Scientist: The target is ribosome-binding factor A from Bacteroidota: MSETIVQKKLAKLVQQELSNLISVEHAYTPGALLTIHLVRVTADLSLAKVYITVLPDGKLEAAVQALNDNAWAVRYSLAQRIRNKVRKIPELRFYADDSFIEADRINQLIDGLDIPPPSPEDDDADPV

The starting minibinder is: SEMERILRLMRRLLRDISAENLYEYQHAFILLYRRLQRLIEESEDEETAEIAAELERLGEEAIRKFQEFRRNQ

Predicted complex (target, then binder):
Amino acid sequence: MSETIVQKKLAKLVQQELSNLISVEHAYTPGALLTIHLVRVTADLSLAKVYITVLPDGKLEAAVQALNDNAWAVRYSLAQRIRNKVRKIPELRFYADDSFIEADRINQLIDGLDIPPPSPEDDDADPV
Amino acid sequence: SEMERILRLMRRLLRDISAENLYEYQHAFILLYRRLQRLIEESEDEETAEIAAELERLGEEAIRKFQEFRRNQ
Repeated sequence: MSETIVQKKLAKLVQQELSNLISVEHAYTPGALLTIHLVRVTADLSLAKVYITVLPDGKLEAAVQALNDNAWAVRYSLAQRIRNKVRKIPELRFYADDSFIEADRINQLIDGLDIPPPSPEDDDADPV
Repeated sequence: SEMERILRLMRRLLRDISAENLYEYQHAFILLYRRLQRLIEESEDEETAEIAAELERLGEEAIRKFQEFRRNQ
């Protein structure tokens, strides 16, 4: 494990707050849905690398460009949310996420959601 | 199958989206979309063609629906 506890905590905080920020600010991603797959913070805590994915796929590079072009405004908004929780606000750099999501991570995602479990009727489609 | 389970979950996310779960559900939907897309690419049989078509339909619906929530915030 190469990341410190402080790096992991900052990365988690940044991901949570940016996800909320970006999900309501369509000016950065017009016509696209965006999520942050992961955040990696450098060891000196000065840079947060933010890996995003979008729908539709064809808008990914434009979304990355728009977020990087507006990184100062995004960082300013982030700072308003977290300034009392951190010693300094990292710079932001956005990257296209091309990683694949394994089944274990999908199961962890589902377990963290507040969704009722599937009913037997949801699983019992009869062959026709 | 994992593909059909993911598809059912994605439909439920779209059905149940609300202001209280907006970013959480959007996050889950996009990641499930990417997982299913990958599984379809790795498989290439006719059975997955119908799943791929439904995935495209759900993606288009999600863009409209989640954008509607974003405009109302």

Colleague: All structures and binding effects here are computed predictions, not measurements.

Scientist: What do the binder replacements D16Y in helix 1 and Q67H in helix 3 do?

Colleague: They are predicted to strengthen binding, and both are kept. D16 has no lasting contact, whereas Y16 rests against the target's P116 and hydrogen-bonds to D122. H67 turns a glancing contact into packing with the target's H26 and a hydrogen bond to the A32 backbone. Either ring could be responsible.

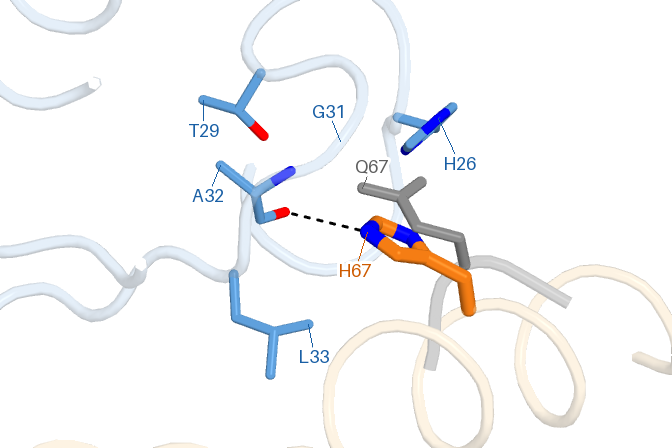
Q67H near H26 and A32, with the old side chain gray, the new one orange and target residues blue. Only one of the repeated predictions is pictured each time, with dashes for its possible hydrogen bonds; the text counts only contacts that most of the models share.

Scientist: How about L31Y in helix 2 with R57I in helix 3?

Colleague: That comes out far behind in the prediction and is dropped. L31 lies against the target's I101 and L109, where a bulkier, more polar tyrosine may not fit. The variant cannot be placed reliably, so that remains a guess.

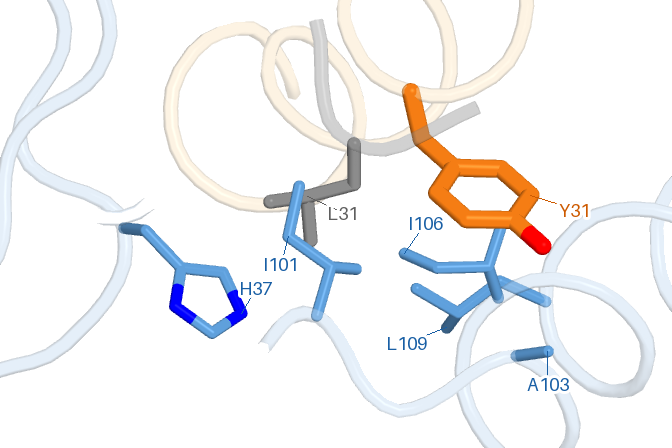
L31Y beside target residues I101, I106 and L109.

Scientist: And L31S with H67L?

Colleague: Predicted binding is about level, so neither is adopted. Serine only grazes the target's I101, I106 and L109, while L67 trades histidine's contacts for packing on the target's G31 and L33. One change might offset the other.

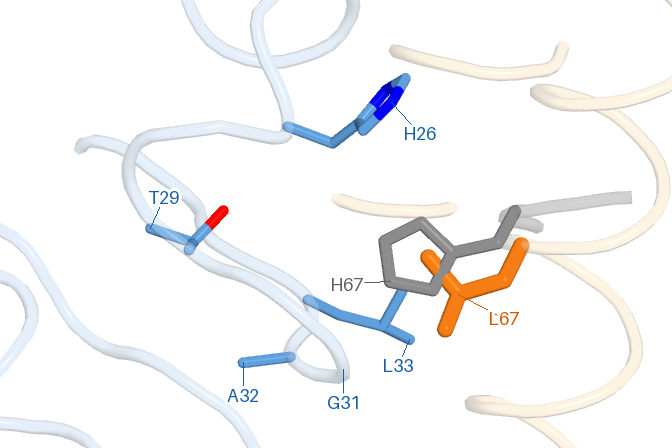
H67L among target residues H26, G31 and L33.

Scientist: What about L13F in helix 1 with I63L and H67Q in helix 3?

Colleague: They are expected to hurt and are discarded. F13 still meets the target's L113 and I115, and L63 still meets L33, but Q67 loses the target's H26 and A32 backbone. Binder helix 2 also sheds contacts with the target's L109 and L113, which may contribute.

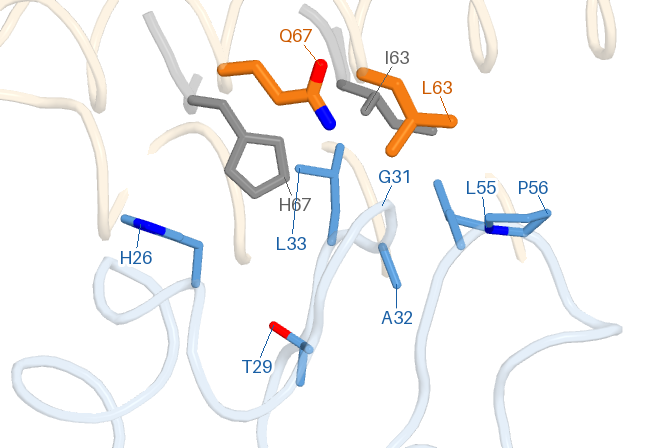
I63L and H67Q near target residues H26, A32 and L33.

Scientist: Suppose Y16F is paired with Q26E in helix 2.

Colleague: The modelled interface deteriorates sharply, so the best design so far stands. F16 keeps the target's P116 but lacks the hydroxyl that bonds to D122. E26 loses the bond to the target's L34 backbone and most of its L33 contact. A negative charge beside that leucine may be costly.

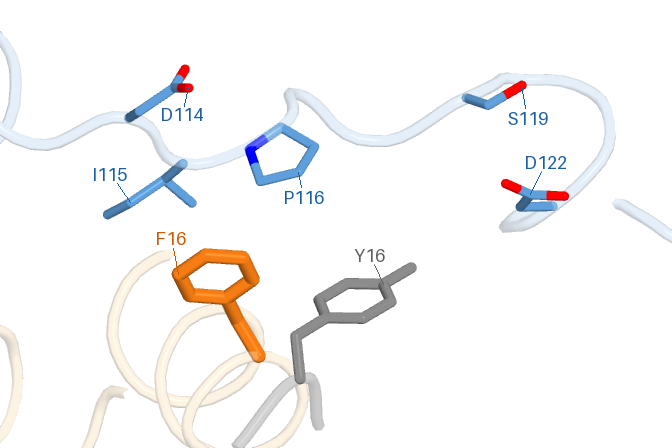
Y16F with target residues I115, P116 and D122.

Scientist: What happens with E24A, Y25R and Y33T, all in helix 2?

Colleague: The prediction hardly moves, and none is kept. A24 lets go of the target's L113, R25 merely brushes D114 to P116, and T33 still reaches L55. New packing by binder H27 and I30 may compensate.

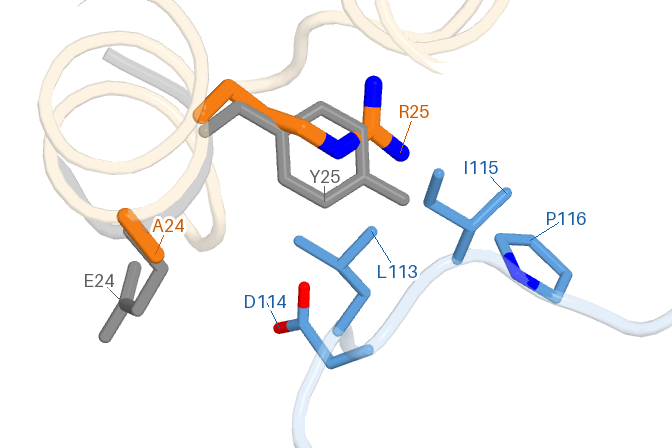
Y25R and E24A beside target residues L113 to P116.

Scientist: And R11Y in helix 1, with Y25F and I63F?

Colleague: They are predicted to weaken binding and are set aside. Y11 forfeits a salt bridge to the target's D126, and F25, lacking a hydroxyl, loses the bond to the D114 backbone. F63 spreads across the target's G31 to L33, apparently without making up the difference.

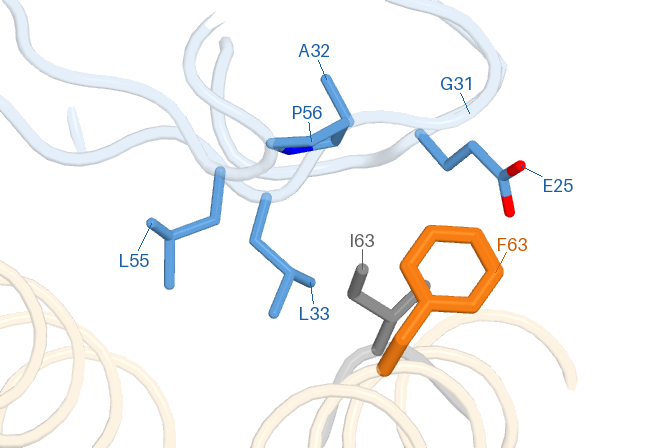
I63F against target residues G31, A32 and L33.

Scientist: How do Y23A and H27T in helix 2 fare alongside R57I?

Colleague: They come out behind in the prediction and are not retained. A23 gives up tyrosine's packing and hydrogen bond with the target's S19. T27 preserves the bond to the target's T35, and I57 makes no stable contact. Binder A28 and L31 also slip off the target's L109, another possible cause.

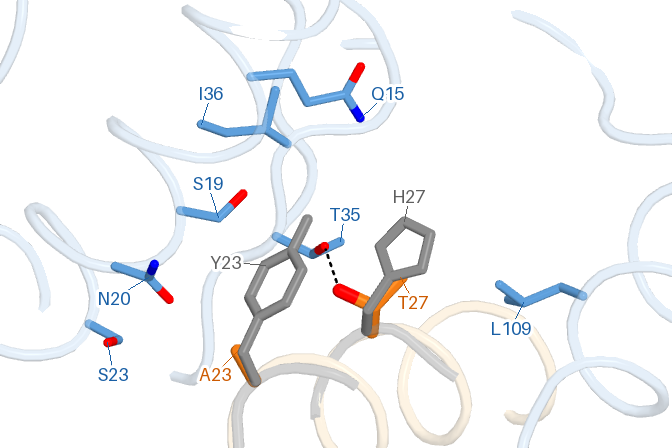
Y23A and H27T near target residues S19, N20 and T35.

Scientist: What about Y23N with F66H in helix 3?

Colleague: That pair is predicted to diminish binding and is dropped. N23 bonds to the target's I36 backbone instead of S19, and H66 stays on L33. Binder Y25, Q26 and H27 lose their hydrogen bonds, suggesting an unfavorable shift of helix 2.

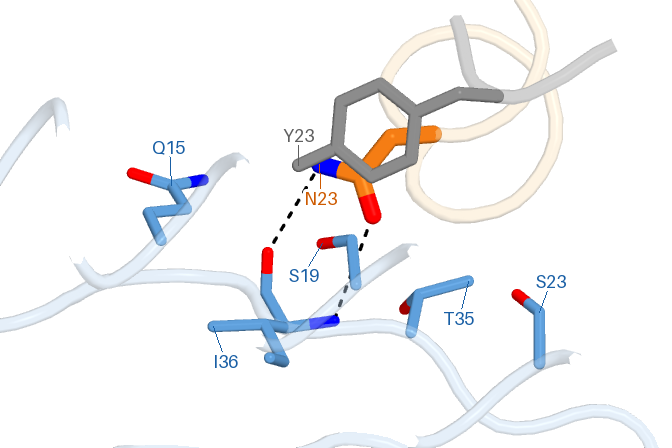
Y23N with target residues S19, T35 and I36.

Scientist: And Y23H with R35Y, both in helix 2?

Colleague: The modelled interface improves, and both join the best design so far. H23 only skims the target's S19. Y35 loses arginine's bond to the target's I101 backbone but stays against A103 and I106, while binder L32 gains the target's L109. A ring may suit that nonpolar patch, though the contacts don't clearly explain the gain.

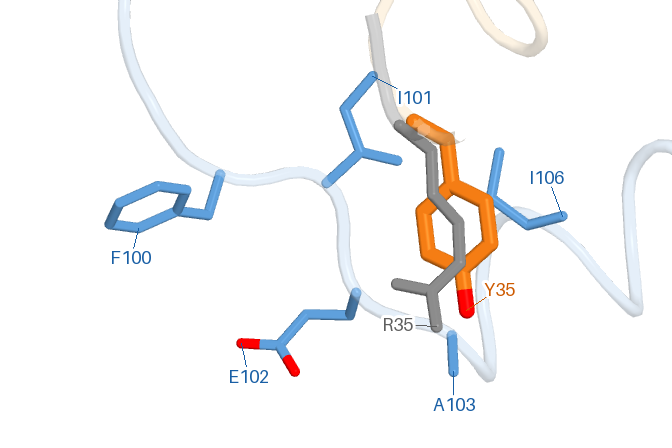
R35Y beside target residues I101, A103 and I106.

Scientist: What do A28W and R34L do in that helix?

Colleague: They are expected to hurt badly and are rejected. L34 exchanges a salt bridge with the target's D57 for packing on T53 and I101. W28 touches the target's L109 and L113, as alanine does, but binder L13 and E24 lose L113. The large ring may wedge the surfaces apart.

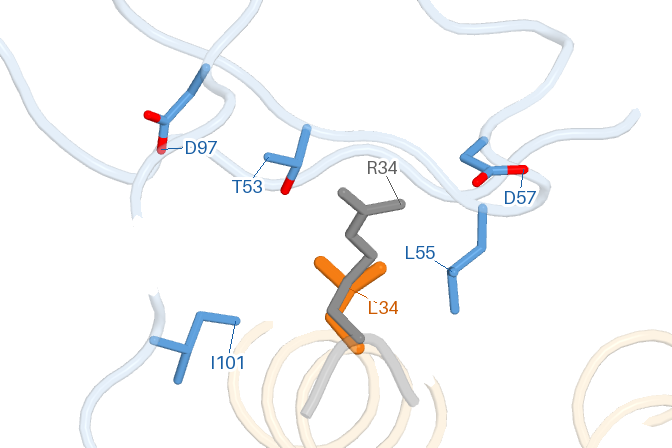
R34L near target residues T53, D57 and I101.

Scientist: How about E50Q and A62Y in helix 3?

Colleague: The modelled interface deteriorates, so neither stays. Position 50 has no lasting contact either way. Y62 packs against the target's L33, which alanine scarcely reaches, but binder R70 loses its hold on the target's S23, perhaps the greater cost.

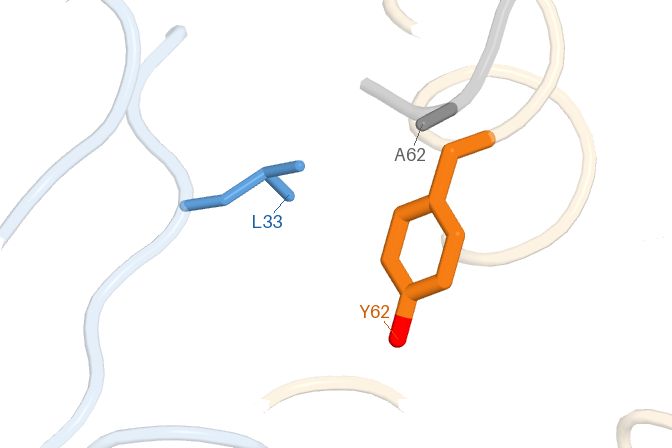
A62Y next to target residue L33.

Scientist: And a trial of I6L in helix 1, Q26A and E50R?

Colleague: Predicted binding is essentially unchanged, and they are left out. L6 grazes the target's I110, and R50 finds no steady partner. A26 loses the bond to the target's L34 backbone yet keeps L33. That bond therefore seems dispensable, hinting that any harm from Q26E involves charge or lost packing.

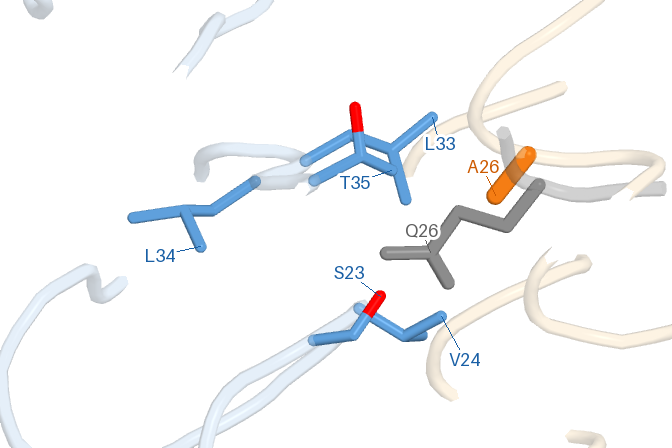
Q26A with target residues L33 and L34.

Scientist: What about I17P, in the loop after helix 1, with R70Q in helix 3?

Colleague: They are predicted to weaken binding and are discarded. The shorter Q70 keeps the target's S23 but loses H26. Position 17 has no stable target contact, though proline could distort the binder's loop.

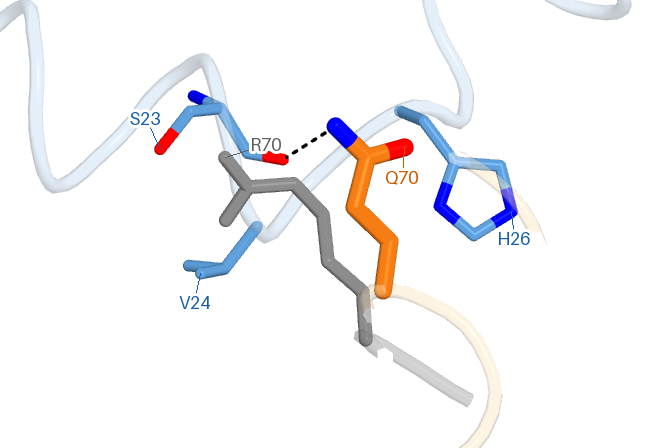
R70Q near target residues S23, V24 and H26.

Scientist: How does A28I with I63V turn out?

Colleague: It falls far behind in the prediction and is dropped. V63 retains the target's L33 but swaps P56 for G31. I28 keeps alanine's partners, yet binder L9, R12 and E24 lose contacts along the target's L113 to P117. As with tryptophan, crowding at position 28 is plausible, though neither replacement is tested alone.

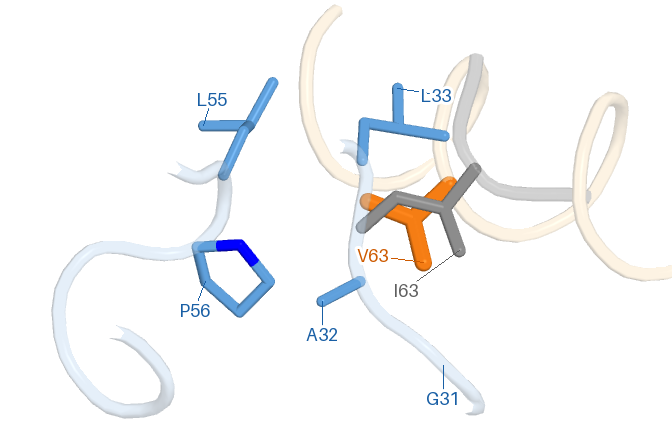
I63V among target residues G31, L33 and P56.

Scientist: And Y25V with F29M in helix 2?

Colleague: They are predicted to diminish binding, so both rings remain. V25 loses the target's D114 backbone and I115, and M29 loses L55. Valine probably lacks the reach, and flexible methionine the flat packing face.

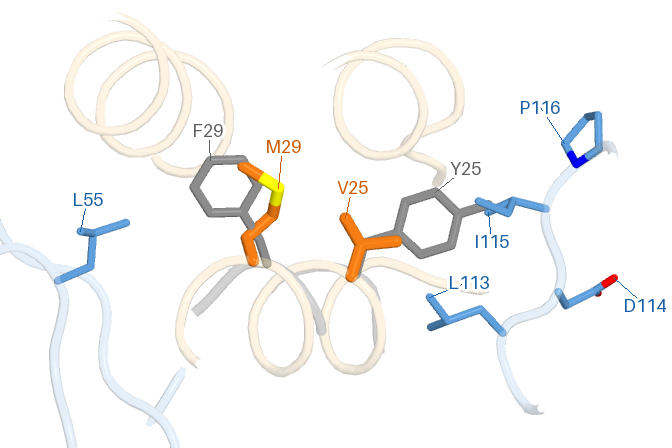
Y25V and F29M near target residues L55, D114 and I115.

Scientist: What about E4R in helix 1 with E54A and R70V in helix 3?

Colleague: They come out ahead in the prediction and are kept. Neither glutamate has a steady contact, whereas A54 packs against the target's terminal V128 and R4 brushes it. V70 gives up the target's S23, keeps H26 and adds V24, which binder L22 now meets too. Binder Q26 takes over the bond to the target's S23 backbone. Better nonpolar matching may explain the gain, but no replacement is isolated.

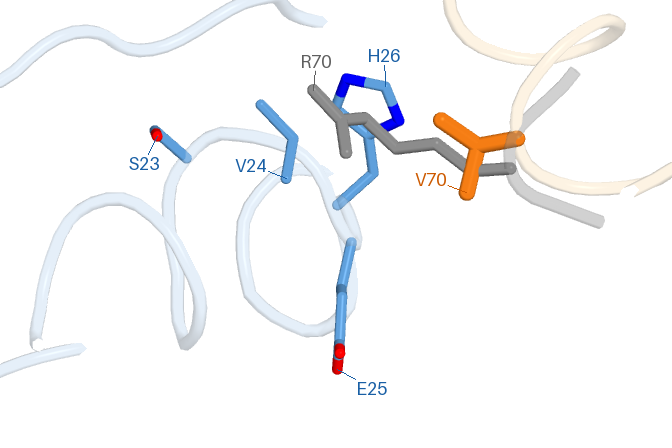
R70V beside target residues S23, V24 and H26.

Scientist: Which design is best overall?

Colleague: The one carrying E4R, D16Y, Y23H, R35Y, E54A, Q67H and R70V, which is far ahead of the start in the prediction and has a confidently modelled interface: SEMRRILRLMRRLLRYISAENLHEYQHAFILLYRYLQRLIEESEDEETAEIAAALERLGEEAIRKFHEFVRNQ

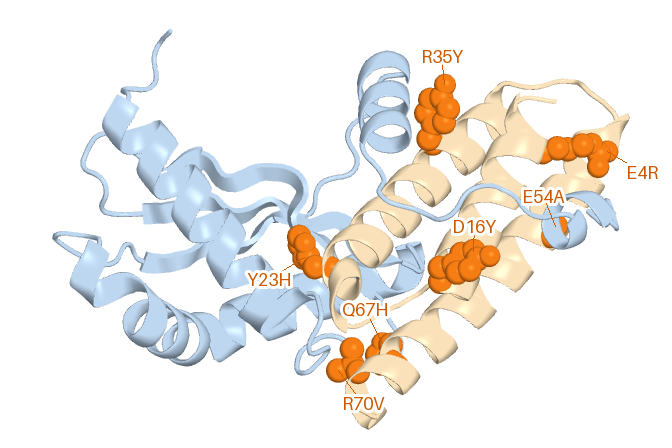
The final complex, with the target pale blue, the binder pale orange and side chains that differ from the start as orange spheres.

Scientist: So what does this target want from a binder?

Colleague: The predictions favor a largely nonpolar face centered on helix 2. Binder A28, L31, L32 and Y35 cover the target's hydrophobic residues from I101 to L113, and binder L9, L13 and Y25 extend that cover to I115. Binder F29, I30, Y33, I63 and F66 meet the target's strands around L33 and L55.

Around that face, the favored design places hydrogen-bonding side chains: Q26, H27, R34 and H67 engage the target's L34, T35, T53 and A32, respectively. It has rings at 16 and 23 for the target's P116 and S19, arginines at 12 and 15 for its acidic E121 and D122, and compact nonpolar residues at 54 and 70 for its V128 and V24.

The predictions argue against bulk at binder position 28, tyrosine at 31, glutamate at 26, replacing I63, or removing the rings at 25 and 29 together. Since every trial combines replacements, each of those cautions is an inference.